# Reading the interface between a minibinder and a transcriptional repressor

The target, a transcriptional repressor from a Candidatus Saccharibacteria bacterium: MNAQKTFEHTLAKHHQSHTRTRQQVFDALAHHANLSMRELTRRCSNVDRASVYRSVKLFEQLGIIVRIPHGWKYRLELGEAFHEHHHHATCDTCGASIALPEDSTLEDRLQELASRRHFRLTSHQIELHGQCQNCQNN

The starting binder, 76 residues long: SLARLLREARAQVHKVQAGRLPDLALIARLVRNPRVRELITRHLKDFAKEKSEYGDPDARRLAADAERVLAFVAAQ

The predicted pose of the binder on its target:
């Protein structure tokens, strides 16, 4: 299930409306990790600060947003379940693109490796190349 | 060590920021160190100012909570 569908399902499960403000808050954090409240508010155009604040508060209660300590302050991120973690493998012979299964262990490991160097990982990109089943038979 | 005191001070400030009750007895001991007092004071003042700007009753309550801790620190 992709991050957008997980977001919509979580709101529905908890009887929460899917509003424009809530979508804007989710989108901002889907595209930009490690945001302060000020940075998040700036990215939610045409939405007043109080509405952004209330949406963040709700999303924290639902696990959609987590607070990450950063020195003396917090930064905001999507909860782990709300990240896009699909990887694709490309066949070098025919160019087919195969979606690989999600693996939260891989994602946890990448986060752990970065944190050992005090690096806050905000995104990654993995290129996988090989041969699809059809091309292996040839 | 100062590093330990700062770690503990940051944890108490994070509690206030999350709307949780800090350990005031611990804060009283921590602020005996002038650097710790300065940092707790600075970051709670910044937090209270930020929360007062949202125009939300719950944010104003968090700002008021931070101000109460600031007053406690000042009395130490």
């Amino acid at each position: 299930m992709n991050a957008q569908k997980t977001f919509e399902h979580t709101l529905a499960k908890h009887h929460q409306s899917h509003t424009r403000t809530r979508q804007q808050v989710f989108d901002a954090l889907a595209h930009h990790a490690n945001l302060s409240m000020r940075e998040l508010t700036r990215r939610c155009s045409n939405v007043d600060r109080a509405s952004v604040y209330r949406s963040v508060k709700l999303f924290e209660q639902l696990g959609i947003i987590v607070r990450i300590p950063h020195g003396w302050k917090y930064r905001l991120e999507l909860g782990e379940a709300f990240h896009e973690h699909h990887h694709h493998a490309t066949c070098d012979t025919c160019g087919a693109s195969i979606a690989l299964p999600e693996d939260s262990t891989l994602e946890d490991r990448l986060q752990e490796l970065a944190s050992r160097r005090h690096f806050r990982l905000t995104s990654h990109q993995i290129e996988l190349h090989g041969q699809c089943q059809n091309c292996q038979n040839n | 060590s100062l590093a330990r005191l700062l770690r503990e001070a940051r944890a108490q400030v994070h509690k206030v920021q999350a709307g949780r009750l800090p350990d005031l007895a611990l804060i009283a001991r921590l602020v005996r160190n002038p650097r710790v007092r300065e940092l707790i004071t600075r970051h709670l003042k910044d937090f209270a100012k930020e929360k007062s700007e949202y125009g939300d009753p719950d944010a104003r309550r968090l700002a008021a909570d931070a101000e109460r801790v600031l007053a406690f620190v000042a009395a130490q």

The site has two patches. Binder helices 1 and 3 surround the target's loop residue Trp72, while helices 3 and 4 and their connecting loop meet the target's helical Tyr53, near its Arg54 and Lys57. All structures and binding outcomes here are computed, not measured. Each round changes the template, the best binder so far.

## Round 1

Q: What do Ala11Glu + Leu39Gln, in helices 1 and 3, do?

A: They come out ahead in the prediction and enter the template. Position 11 has no stable target contact either way, and Gln39 lies against the target's Trp72 as leucine did. Binder Arg10 newly reaches the target's Cys94 and hydrogen-bonds to its Thr93 backbone, which may explain the gain. Neither change can be credited alone.

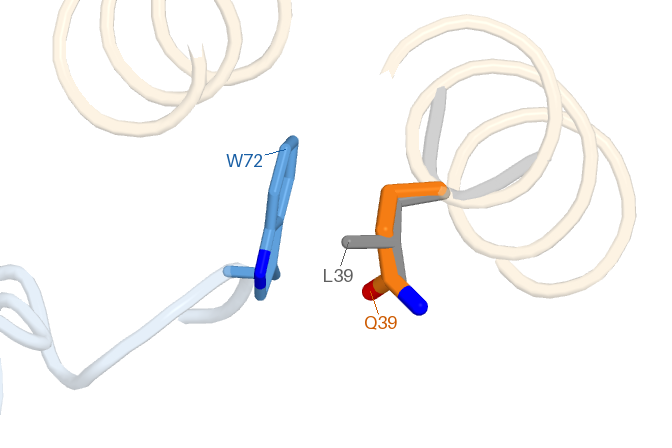
Leu39Gln beside target Trp72, with the old side chain gray, the new orange and target residues blue. Each close-up shows one of several predicted models, with close polar atoms joined by dashes; only those that persist from model to model count as bonds in the text.

## Round 2

Q: How do the bulkier Leu6Phe + Ala59Ile, in helices 1 and 4, fare?

A: They are predicted to impair binding. Phe6 keeps the target's Trp72 and Ile59 adds its Ala50, but binder Arg10, Gln17 and Tyr54 each lose a contact. Extra bulk may shift the fit.

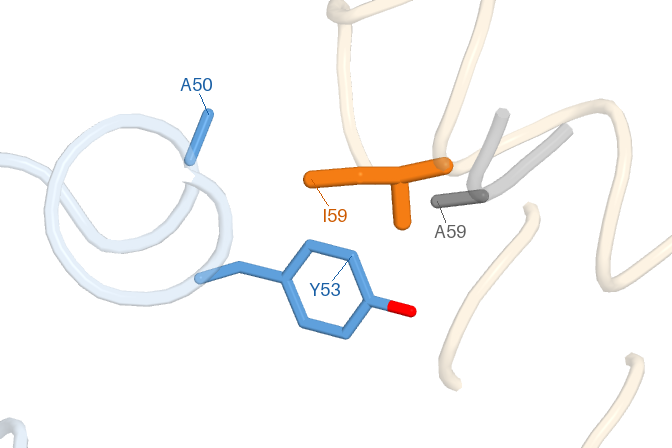
Ala59Ile with target Ala50 and Tyr53.

## Round 3

Q: What about Arg10Phe in helix 1?

A: It falls far behind in the prediction. Arginine spans the target's Gly71, Trp72, Cys94 and Gly95 and hydrogen-bonds to its Thr93 backbone. Phenylalanine, shorter and without a side-chain donor, retains only Trp72.

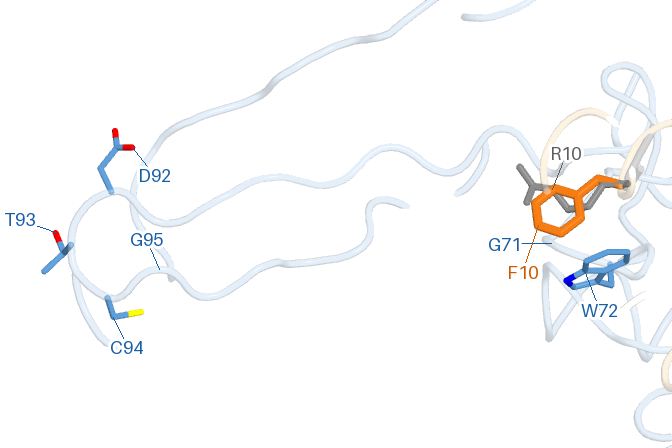
Arg10Phe with target Gly71, Trp72 and Asp92 through Gly95.

## Round 4

Q: What follows from Gln17Ser + Ala59Trp, in helices 1 and 4?

A: The pair is expected to hurt. Ser17 lacks glutamine's hydrogen bond to the target's Trp72 backbone, probably being too short. Trp59 touches the target's Tyr53, but binder Lys51 and Asp56 leave that ring. Either change could be responsible.

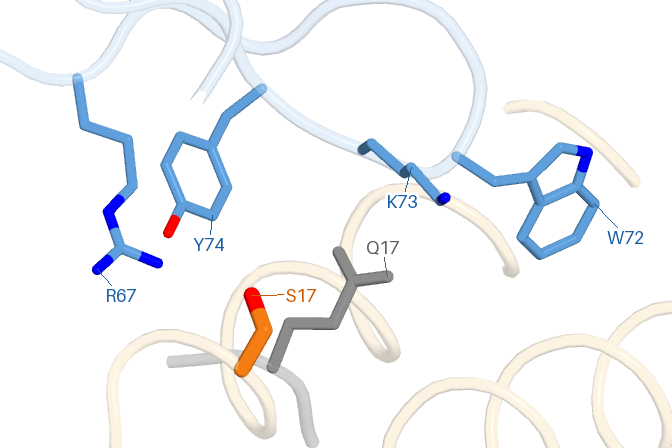
Gln17Ser with target Arg67, Trp72, Lys73 and Tyr74.

## Round 5

Q: And Arg10Tyr + Gln17Arg, both in helix 1?

A: They are predicted to be severely damaging. The original residues both hydrogen-bond to the target's backbone. The variant cannot be placed reliably, so its contacts are unknown.

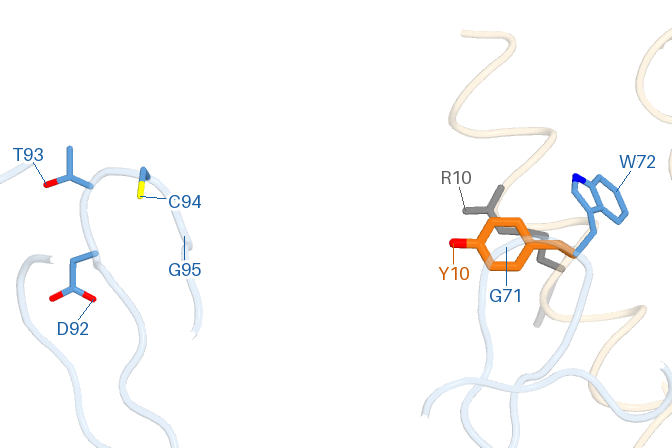
Arg10Tyr with target Gly71, Trp72 and Asp92 through Gly95.

## Round 6

Q: What happens with Asp56Ser + Asp58Thr, in the loop and helix 4?

A: This variant is far inferior by the score, and its placement is uncertain. In the template, Asp56 rests on the target's Tyr53 and Asp58 forms a salt bridge with its Lys57. Removing two negative charges beside a positive patch plausibly weakens the attraction.

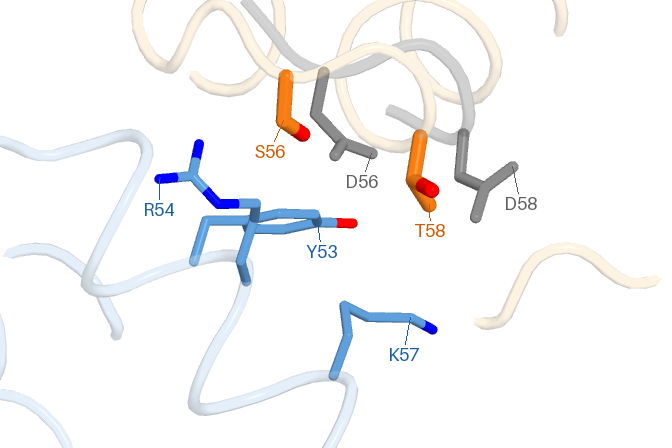
Asp56Ser + Asp58Thr with target Tyr53, Arg54 and Lys57.

## Round 7

Q: How does helix 1 take Gln17Pro?

A: It is expected to hurt greatly. Pro17 touches the target's Tyr74 but loses hydrogen bonds to its Arg67 and Trp72, while binder Arg10 leaves the target's Thr93 and Cys94. Proline has no backbone NH and may distort the helix.

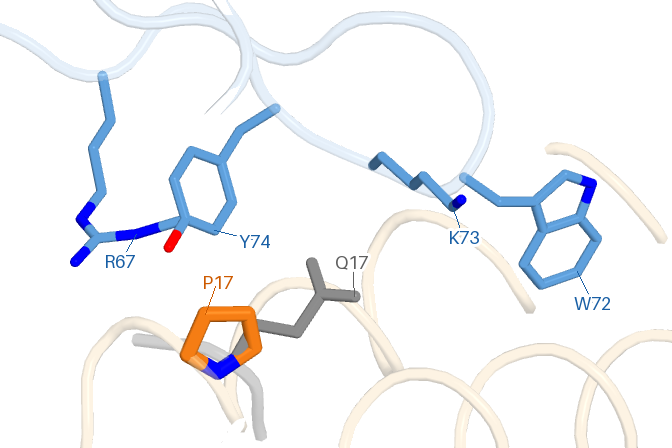
Gln17Pro with target Arg67, Trp72, Lys73 and Tyr74.

## Round 8

Q: What of the smaller Val13Ser + Ala59Gly, in helices 1 and 4?

A: They are predicted to impair binding sharply. Ser13 still meets the target's Trp72, but with less nonpolar surface, and Gly59 only grazes its Tyr53. Binder Leu6 and Arg10 also lose contacts. Both changes may loosen the packing and destabilize their helices.

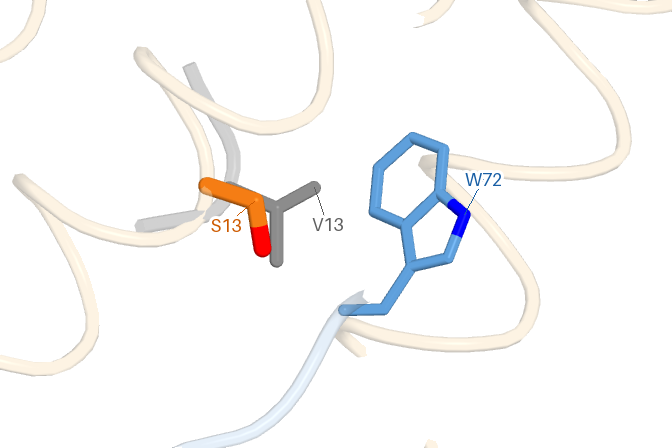
Val13Ser with target Trp72.

## Round 9

Q: Where do Arg10Tyr + Gln17Met leave the design?

A: Far behind in the prediction. Tyr10 keeps the target's Gly71 and Trp72 but misses its Thr93 through Gly95. Met17 exchanges the hydrogen bond to the target's Trp72 for contact with its Tyr74, and added packing apparently fails to compensate.

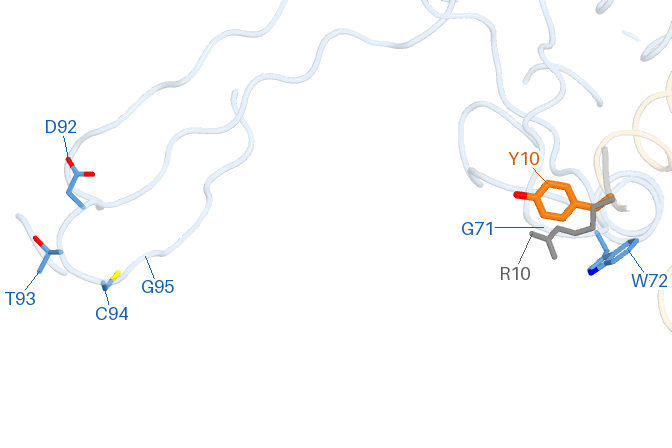
Arg10Tyr with target Gly71, Trp72 and Asp92 through Gly95.

## Round 10

Q: What does Arg10Tyr do alone?

A: It is predicted to be highly damaging. Of arginine's target partners, only Trp72 remains. This change is thus costly without any alteration at position 17, suggesting that a hydroxyl cannot replace arginine's reach and charge.

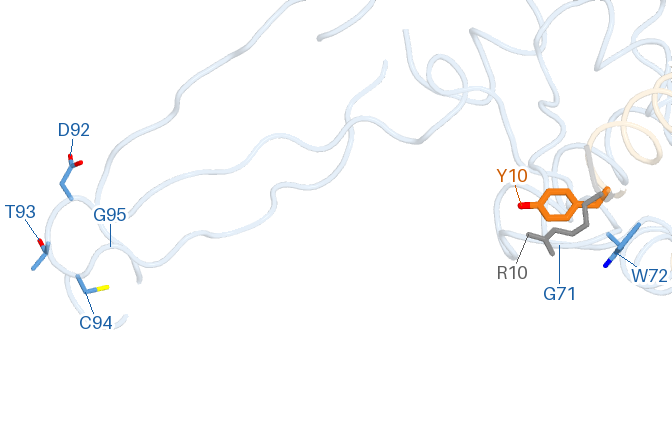
Arg10Tyr with target Gly71, Trp72 and Asp92 through Gly95.

## Round 11

Q: How about Arg7His + Leu62Trp, in helices 1 and 4?

A: They are much inferior by the score. Arg7 and Leu62 only brush the target's Asp92 and Tyr53, respectively, and their replacements make no lasting contact. Binder Arg10 loses the target's Thr93 and Cys94, so the harm may be indirect.

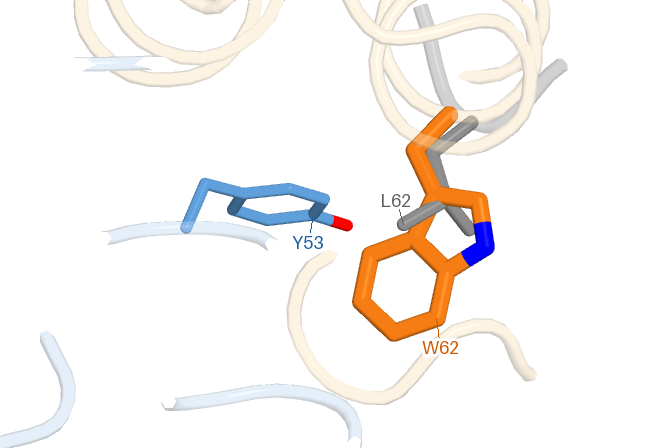
Leu62Trp with target Tyr53.

## Round 12

Q: What does Asp56Pro do in the loop?

A: It comes out behind in the prediction. Proline keeps the target's Tyr53 and adds its Arg49 and Ala50, but removes a negative charge. At the other patch, binder Arg10 loses the target's Gly71, Thr93 and Cys94. More local contact need not improve the whole interface.

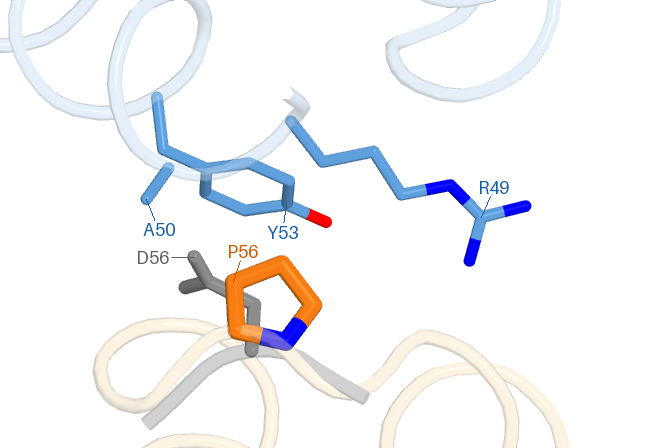
Asp56Pro with target Arg49, Ala50 and Tyr53.

## Round 13

Q: And Asp56Asn, which keeps the shape but not the charge?

A: It is expected to hurt badly. Asn56 scarcely reaches the target's Tyr53, and binder Gln17 loses its bond to the target's Arg67. The similarity in shape suggests that charge matters here, near the target's Arg54.

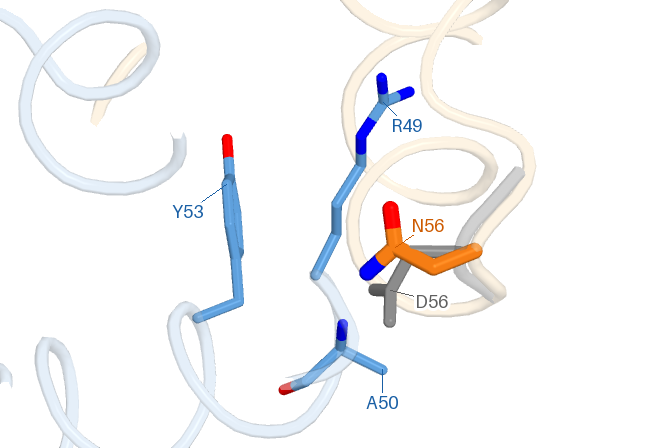
Asp56Asn with target Arg49, Ala50 and Tyr53.

## Round 14

Q: What comes of Gln39Leu + Ala59Ser, in helices 3 and 4?

A: They are predicted to impair binding greatly. Leu39 still touches the target's Trp72, while Ser59 hardly meets its Tyr53. Binder Arg10 loses the contacts gained in Round 1. That hints at a role for Gln39, although the serine confounds the comparison.

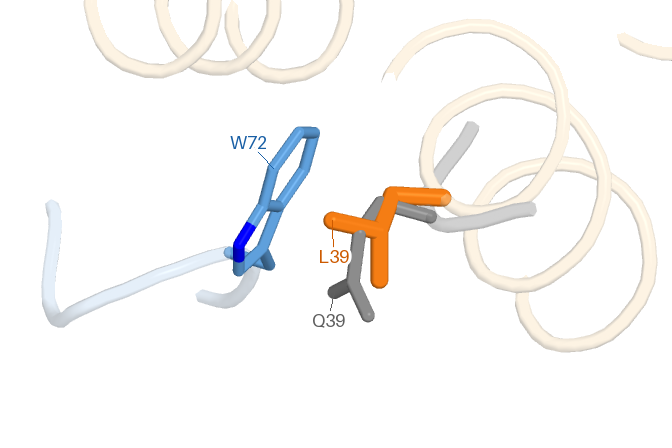
Gln39Leu with target Trp72.

## Round 15

Q: How does Lys51Gln in helix 3 fare?

A: It is predicted to be advantageous and joins the template. Lysine lies against the target's Tyr53 and hydrogen-bonds to its Tyr74, whereas glutamine hydrogen-bonds to Tyr53. Binder Tyr54 gains a backbone bond to the target's Ala50. Neutral glutamine may also relieve repulsion from the target's Arg67, which lies near Lys51 in the starting design.

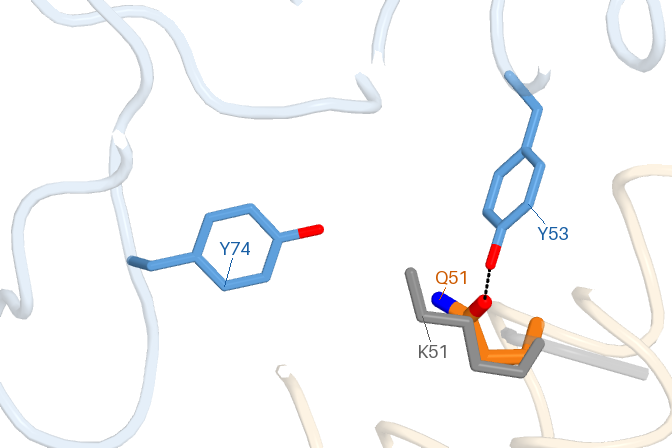
Lys51Gln with target Tyr53 and Tyr74.

## Round 16

Q: What does Arg10Tyr do in this template?

A: It is inferior by the score. Arginine here bonds to the backbone of the target's Asp92 and Thr93, while tyrosine reaches only its Gly71 and Trp72. The salt bridge from binder Asp58 to the target's Lys57 also disappears.

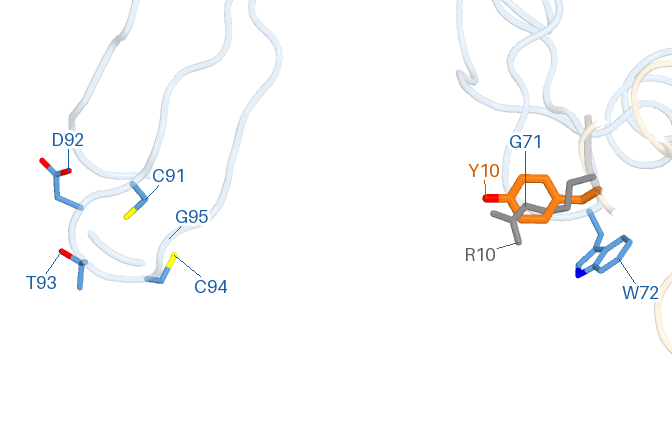
Arg10Tyr with target Gly71, Trp72 and Cys91 through Gly95.

## Round 17

Q: What about Asp65Asn in helix 4?

A: It is predicted to be tolerated, with no clear gain, so the template stands. Neither residue engages the target consistently, which probably explains why this charge is dispensable.

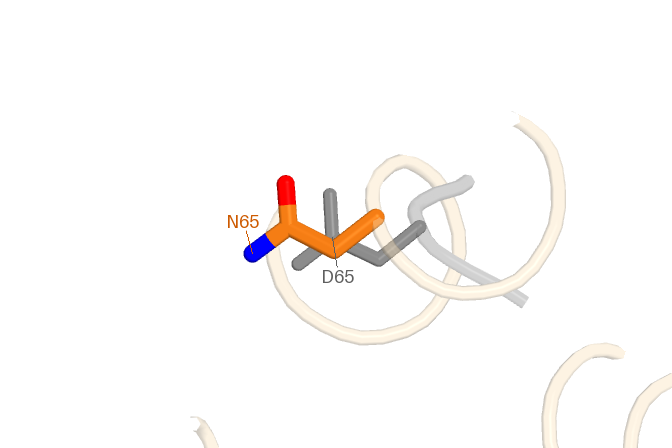
Asp65Asn, with no target residue close enough to draw.

## Round 18

Q: What does Tyr54Trp do in helix 3?

A: It comes out about level in the prediction and is not kept. Tryptophan retains the target's Met37 and Tyr53 and adds its Thr41 and Arg49. The backbone bond to the target's Ala50 and binder Asp58's salt bridge are lost, perhaps cancelling that gain.

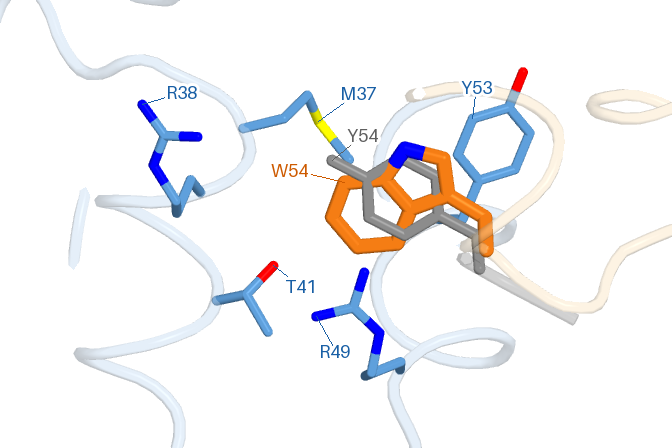
Tyr54Trp with target Met37, Arg38, Thr41, Arg49 and Tyr53.

## Round 19

Q: How does Ala59Met in helix 4 compare?

A: It is expected to hurt. Methionine touches the target's Tyr53 as alanine does, but binder Gln51 loses its hydrogen bond to that residue, and binder Tyr54 loses the target's Met37 and Ala50. The longer side chain may crowd its neighbours.

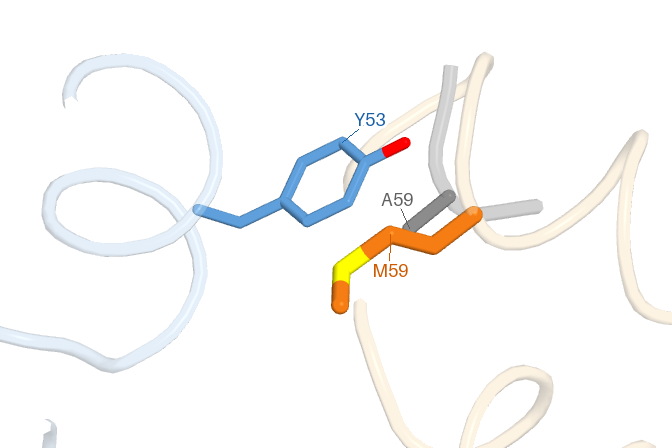
Ala59Met with target Tyr53.

## What the target wants

The best design carries Ala11Glu + Leu39Gln + Lys51Gln and comes out far ahead of the start in the prediction, with a confidently modelled interface.

Its sequence: SLARLLREAREQVHKVQAGRLPDLALIARLVRNPRVREQITRHLKDFAKEQSEYGDPDARRLAADAERVLAFVAAQ

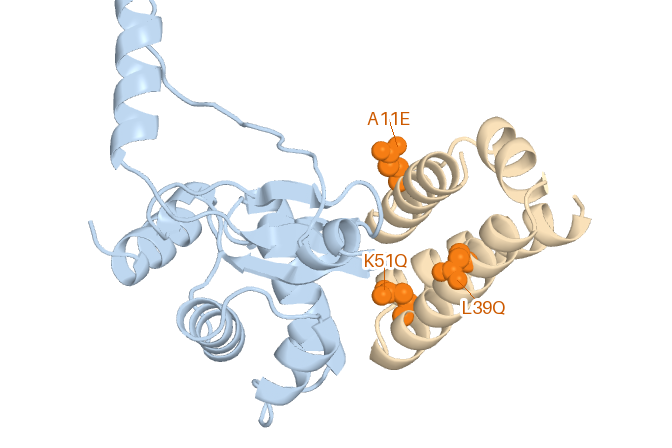
The final complex, target pale blue and binder pale orange, with side chains that differ from the start as orange spheres.

The predictions favor enclosing the target's Trp72 with binder Leu6, Ala9, Val13, His43 and Gln39, the last also hydrogen-bonding to it. They favor polar side chains that reach the target's backbone: Arg10 above all, alongside His14 and Gln17.

Around the target's Tyr53, they favor neutral, hydrogen-bonding Gln51, an aromatic residue at binder position 54, and small Ala59. Binder Asp46, Asp56 and Asp58 complement the target's positive charges, pairing with its Arg38 and Lys73, its Arg54, and its Lys57, respectively. Of these three, only Asp56 is tested alone.

The predictions argue against aromatic rings at binder position 10, proline at 17, and losing the charge at 56. Every variant replacing Ala59 also falls behind, though only methionine is tested by itself.